# A nanobody against a staphylococcal YolD-like protein

The surface this nanobody covers is a helical face of a YolD-like family protein from Staphylococcus, acidic at one end and aromatic at the other, together with a neighbouring patch of hydrophobic and polar groups. All structures and binding effects described here are predicted by computation, and none has been measured in a laboratory.

Target sequence: PFKTITEQFERINQYIEDQNKVEKSKLSDEQLDMLDNVVQYKIYKNEQADIEYWKNGYYFTQTAYIKEINSMKKTIVISNETGNEYIEIPIDDIKNIE

Starting nanobody: EVQLVESGGGLVQAGDSLRLSCTASGRTSSDRYMAWFRQAPGKEREFVSVIFVEFGNTDYADSVRGRFSISADSAKNTVYLQMNSLKPEDTAVYYCAVARSHLLLLSSSGGSVDHWGQGTQVTVSS

Modelled complex:
Amino acid sequence: PFKTITEQFERINQYIEDQNKVEKSKLSDEQLDMLDNVVQYKIYKNEQADIEYWKNGYYFTQTAYIKEINSMKKTIVISNETGNEYIEIPIDDIKNIE
Amino acid sequence: EVQLVESGGGLVQAGDSLRLSCTASGRTSSDRYMAWFRQAPGKEREFVSVIFVEFGNTDYADSVRGRFSISADSAKNTVYLQMNSLKPEDTAVYYCAVARSHLLLLSSSGGSVDHWGQGTQVTVSS
Repeated sequence: PFKTITEQFERINQYIEDQNKVEKSKLSDEQLDMLDNVVQYKIYKNEQADIEYWKNGYYFTQTAYIKEINSMKKTIVISNETGNEYIEIPIDDIKNIE
Repeated sequence: EVQLVESGGGLVQAGDSLRLSCTASGRTSSDRYMAWFRQAPGKEREFVSVIFVEFGNTDYADSVRGRFSISADSAKNTVYLQMNSLKPEDTAVYYCAVARSHLLLLSSSGGSVDHWGQGTQVTVSS
């Protein structure tokens, strides 16, 4: 009974989360050009950036350093401050970088 | 309007080096990227290397990383591709390209590239 109730809560929570998901927004060509320039600047200056991106139906903001663009994978590679953890974010999922 | 003139191609042996040049006349501040693509017979044109001219940020296809080096001389409006340790698989027509956005270059075929050069042949014999 206790496990069954917990499993029902988890299924209900997952169902609720699925209904709250949003579609990824489309950026205009002008927005994509601006985003592209900001990414290159952040790589060049090695400055901290706030990256807003879509993942599995939700938007997140991650503070990180942009280390490179992987042209073959169409991703940006970002890292934590110490440079010992790396994450790749698909460029198509990026909404904004500041 | 942008005009791209490639030079430096030729016939070399495996293991040799070759340096390609591309001079871009009429490039404006919006033409921020210069790139190299290549096309072997019977294959699609593929990305080789790109440089963001203003800052010098670069990227390479995995097949050439560590062997090829892209650089720019903004005073001469010229981009270079230094190709070391050449292999027969590098045989292709090499094209210079200009683009305003990296997203356009993310197409592996370069379908959104603003301007292409005429190409220069590189042949690597074993």

Numbering is sequential along each chain and follows no antibody scheme. Initially, the binder's CDR1 and CDR2 loops gather around target Gln40, while CDR3 reaches from target Asp33 and Asp36 across to Ser71, Lys74 and Ile91. Each step mutates the incumbent, the best design so far, and is judged against it.

## CDR3 and its neighbours

In step 1, p.Phe52Met and p.Leu106Met are together predicted to weaken binding. In CDR2, Met52 rests against target Gln40 as the phenylalanine does. In CDR3, Met106 keeps the contact with target Ser71 and the backbone hydrogen bond to Lys74 but loses Ile91. Flexible methionines may cost more to hold in place, though neither mutation is tested alone.

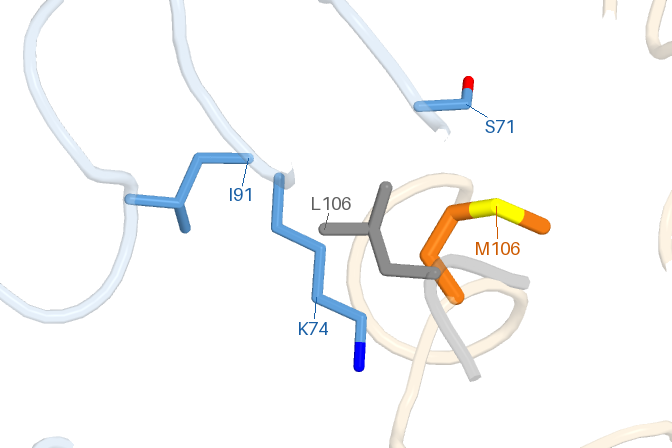
The p.Leu106Met site beside target Ser71, Lys74 and Ile91, with the old side chain gray, the new one orange and target residues blue. In every panel, a dashed line is a polar contact in that particular model; a bond that most other predictions lack is treated as absent in the text.

Step 2 pairs p.Leu104Arg with p.Leu106Glu, and computed binding goes up. Whereas Leu104 has no lasting partner, Arg104 lies against target Asp29 and Leu32 and forms salt bridges with Asp29 and Asp33. Glu106 gives up the leucine's contacts and only grazes target Lys74. Charge pairing with the acidic helix plausibly outweighs that loss. Both mutations are carried forward.

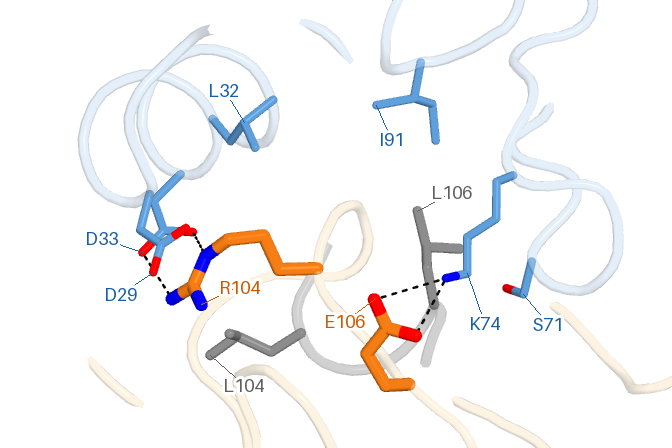
Mutations p.Leu104Arg and p.Leu106Glu with target Asp29, Leu32, Asp33, Ser71, Lys74 and Ile91.

Step 3, p.Ser108Gln, is predicted to diminish binding. Neither side chain at this CDR3 position steadily touches the target, yet binder Phe47 loses target Ser71, and binder Ser101 loses its packing against Asp33 and Asp36. The effect may travel through loop shape.

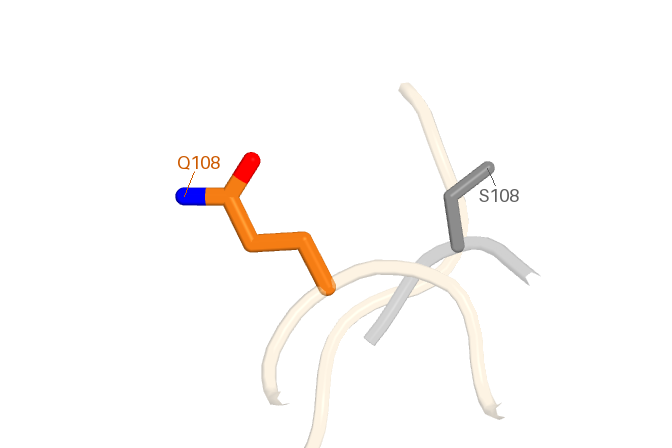
The p.Ser108Gln site, with the old binder superimposed on the new pose.

## Around target Ser71

With p.His102Tyr and p.Ser107Leu in step 4, computed binding goes down. Tyr102 retains the histidine's hydrogen bonds to target Asp36 and Ser71 but not to Gln40. Both new CDR3 side chains settle against Ser71, perhaps crowding it: framework Phe47 loses contact there, and binder Asp59 loses its bond to the serine's backbone.

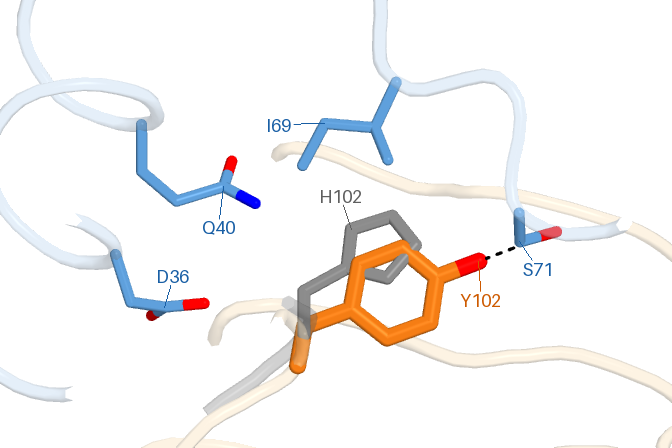
Mutation p.His102Tyr among target Asp36, Gln40, Ile69 and Ser71.

Step 5 introduces p.Asp59Thr in CDR2, which is predicted to weaken binding. The aspartate hydrogen-bonds to both the backbone and the side chain of target Ser71, whereas threonine merely brushes Ile69 and Ser71, probably for want of reach. New contacts elsewhere, including a salt bridge from binder Arg65 to target Glu68, do not compensate.

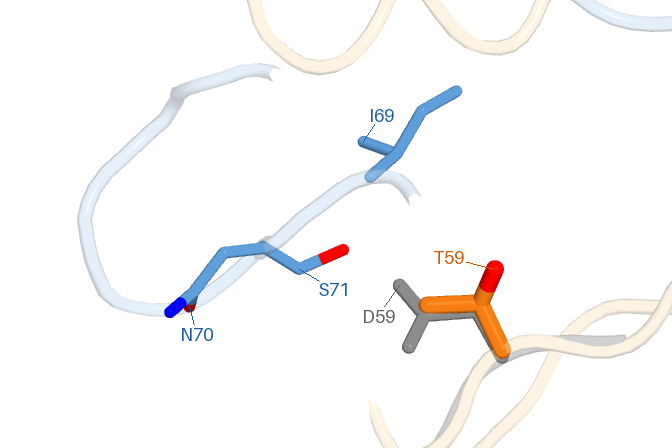
Mutation p.Asp59Thr beside target Ile69, Asn70 and Ser71.

In step 6, p.His102Tyr comes alone, and computed binding goes down. The larger ring again trades the hydrogen bond to target Gln40 for packing against Ser71, while binder Phe47 and Asp59 lose their hold on that serine. In this background, tyrosine is unfavourable even without Leu107.

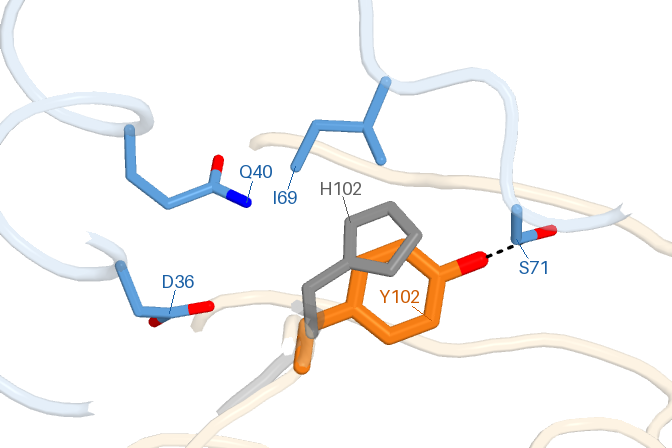
The p.His102Tyr site with target Asp36, Gln40, Ile69 and Ser71.

## CDR2 and the middle of the helix

Step 7 combines p.Phe52His with p.His102Tyr and is predicted to strengthen binding. His52 preserves the packing against target Gln40, and its polar ring adds a hydrogen bond to Asn37, replacing one from binder Arg32. Tyr102 makes the same contacts as in step 6, and binder Arg100 gains a salt bridge to target Asp33. Since only position 52 differs from step 6, histidine accounts for the reversal, at least alongside Tyr102. Both mutations join the incumbent.

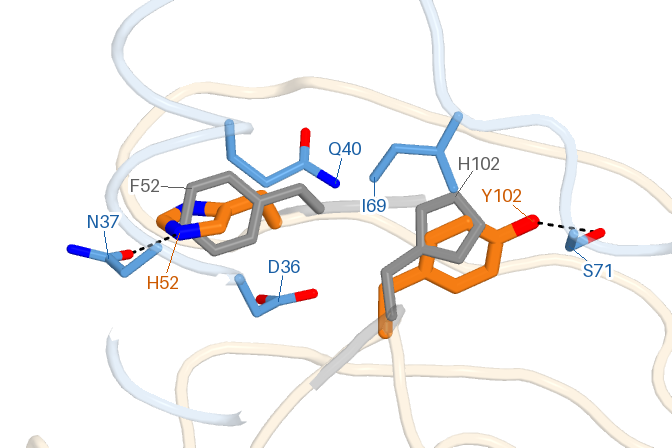
Mutations p.Phe52His and p.His102Tyr with target Asp36, Asn37, Gln40, Ile69 and Ser71.

Step 8, p.Val53Leu, is predicted to boost binding and is retained. Neither residue maintains contact with the target, so the contacts leave the gain unexplained. Leucine might support the conformation of CDR2.

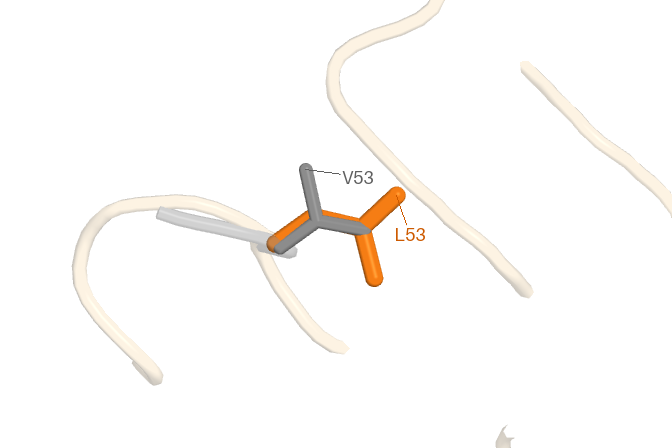
The p.Val53Leu site, with no target residue near enough to draw.

After p.Asn57Asp in step 9, computed binding goes down sharply. Asn57 lies against target Gln40 and hydrogen-bonds to its backbone and side chain, but the variant cannot be placed reliably on the target. Aspartate has a similar shape, so the likely causes are the loss of the amide's hydrogen-bond donor and the added negative charge.

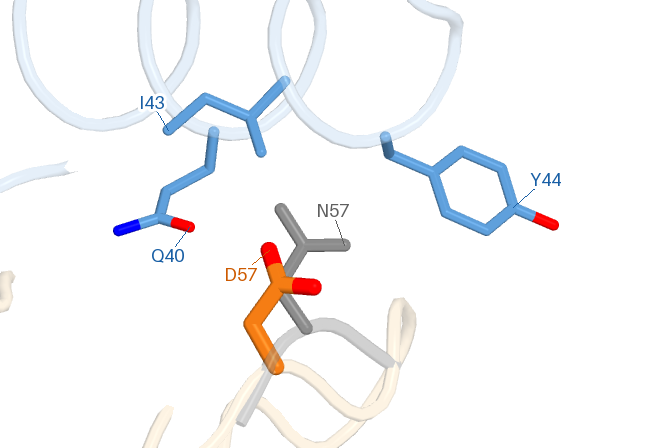
Mutation p.Asn57Asp with target Gln40, Ile43 and Tyr44.

## CDR3 between the acidic patch and target Lys74

Step 10 applies p.Ser108Gln to the newer incumbent, where it is again predicted to diminish binding. The position still lacks a steady partner, but binder Leu103 and Leu105 lose their backbone hydrogen bonds to target Lys74. This too suggests an indirect effect on the loop.

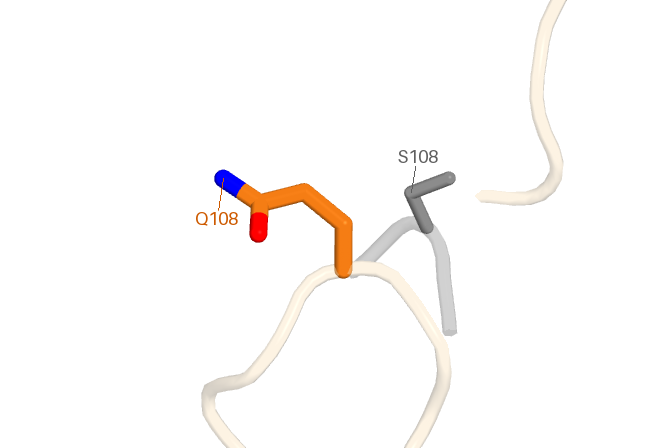
The p.Ser108Gln site, with no target residue within drawing range.

With p.Arg104Tyr in step 11, computed binding goes down. The salt bridges to target Asp29 and Asp33 disappear, and Tyr104 instead sits against Lys74, its backbone bonded to Ser71. Binder Ser101 also loses Asp33. This single mutation supports the inference that arginine anchors CDR3 to the acidic patch.

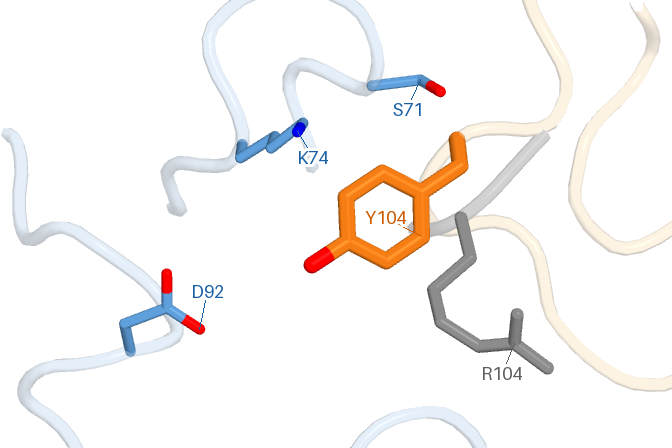
Mutation p.Arg104Tyr with target Ser71, Lys74 and Asp92, the old binder superimposed on the new pose.

Step 12 brings p.Tyr33Ala and p.Ser101Arg, a pair predicted to weaken binding. Arg101 replaces the serine's hydrogen bond to target Asp33 with salt bridges to Asp29 and Asp33. In CDR1, however, Ala33 loses the tyrosine's packing and hydrogen bonds with target Asp36 and Gln40, and the binder shifts. Removing the ring may cost more than the charge returns, although the effects cannot be separated.

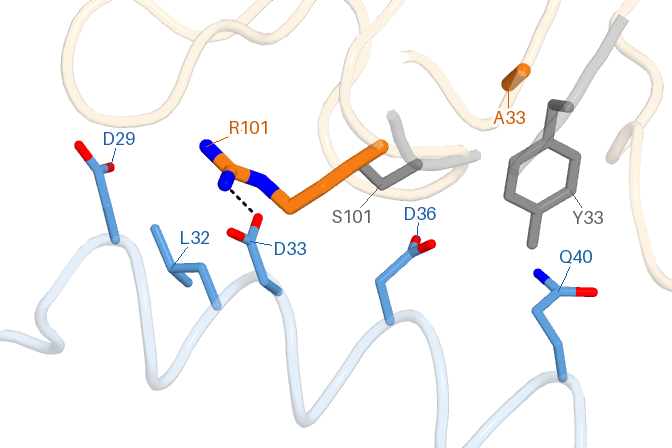
Mutations p.Tyr33Ala and p.Ser101Arg with target Asp29, Leu32, Asp33, Asp36 and Gln40.

## The aromatic contacts and the flanking strand

In step 13, p.Phe55Glu and p.Arg104Lys are predicted to diminish binding greatly, leaving no trustworthy model of the complex. In the incumbent, Phe55 nestles against target Gln40, Tyr41 and Tyr44, while Arg104 pairs with the aspartates. Lysine keeps the positive charge, so placing glutamate on an aromatic surface is the likelier, though unproven, cause.

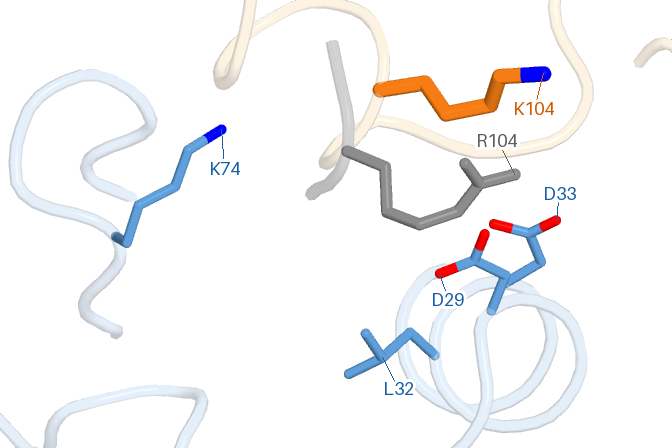
Mutation p.Arg104Lys with target Asp29, Leu32, Asp33 and Lys74, the variant superimposed on the earlier pose.

Step 14, p.Tyr33His, leaves computed binding about level, and the incumbent stays. His33 keeps the hydrogen bond to target Asp36 and the packing against Gln40, apparently enough of the tyrosine's role. Binder His52 loses its bond to target Asn37 as Arg32 regains one, suggesting that this particular His52 bond is replaceable.

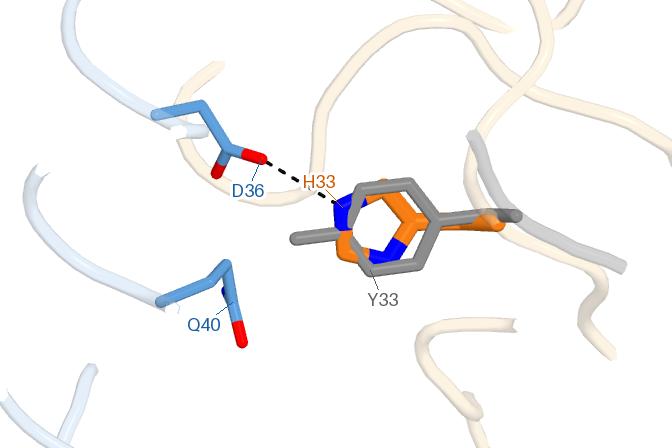
Mutation p.Tyr33His beside target Asp36 and Gln40.

Step 15, p.Leu105Gln in CDR3, is predicted to weaken binding severely. Leu105 bonds through its backbone to Lys74 on a target strand. Gln105 scarcely reaches that residue, and binder Leu103 loses its own bond there. Because glutamine offers the same backbone groups, the leucine side chain probably helps position the loop.

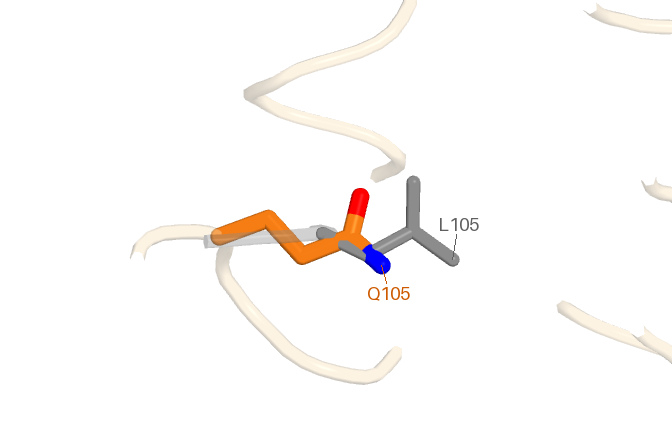
The p.Leu105Gln site, with no target residue close enough to show.

With p.Tyr33His and p.Phe55Tyr in step 16, computed binding is essentially unchanged, and neither is adopted. His33 behaves as in step 14, while Tyr55 covers target Gln40, Tyr41 and Tyr44 just as phenylalanine does. The added hydroxyl appears to be tolerated.

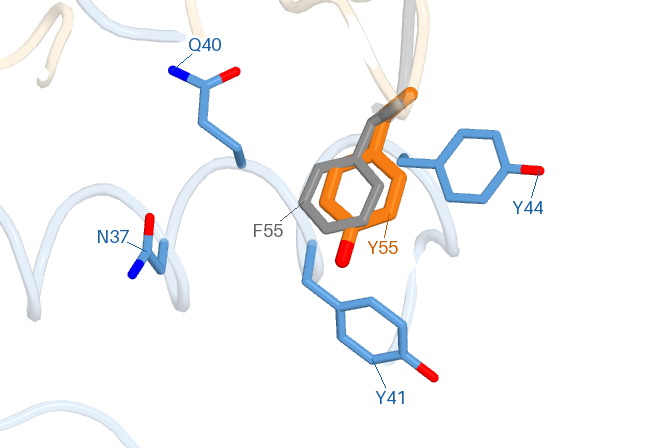
Mutation p.Phe55Tyr with target Asn37, Gln40, Tyr41 and Tyr44.

## The whole interface

The best design is the incumbent from step 8, carrying p.Phe52His, p.Val53Leu, p.His102Tyr, p.Leu104Arg and p.Leu106Glu. Together these mutations are predicted to strengthen binding greatly over the start, and the interface is modelled with confidence.

Final nanobody: EVQLVESGGGLVQAGDSLRLSCTASGRTSSDRYMAWFRQAPGKEREFVSVIHLEFGNTDYADSVRGRFSISADSAKNTVYLQMNSLKPEDTAVYYCAVARSYLRLESSSGGSVDHWGQGTQVTVSS

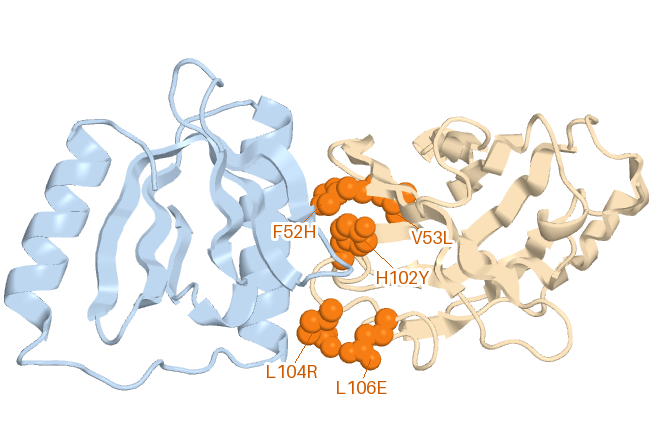
The final complex, with the target pale blue, the binder pale orange and side chains that differ from the start as orange spheres.

The predictions favour a binder that follows the changing chemistry of the helix. At the acidic end, they favour Arg104 facing target Asp29 and Asp33, accompanied by binder Arg100 and Ser101. Around target Asp36, Asn37 and Gln40, they favour a neutral amide at binder position 57, a hydrogen-bonding ring such as tyrosine or histidine at 33, and His52 combined with Tyr102. Against target Tyr41 and Tyr44, either phenylalanine or tyrosine appears to suit position 55.

Beside the helix, the favoured design keeps binder Leu103 against target Leu35, Ile69 and Ile91, and the backbone of Leu105 bonded to Lys74. Binder Leu53 and Ser108 are preferred despite having no steady contact, and aspartate is preferred to threonine at 59.

Above all, the predictions argue against aspartate at 57, glutamine at 105, and glutamate at 55 paired with lysine at 104. They also disfavour replacing Arg104 with tyrosine, trading the ring at 33 for extra charge at 101, and introducing Tyr102 while Phe52 remains.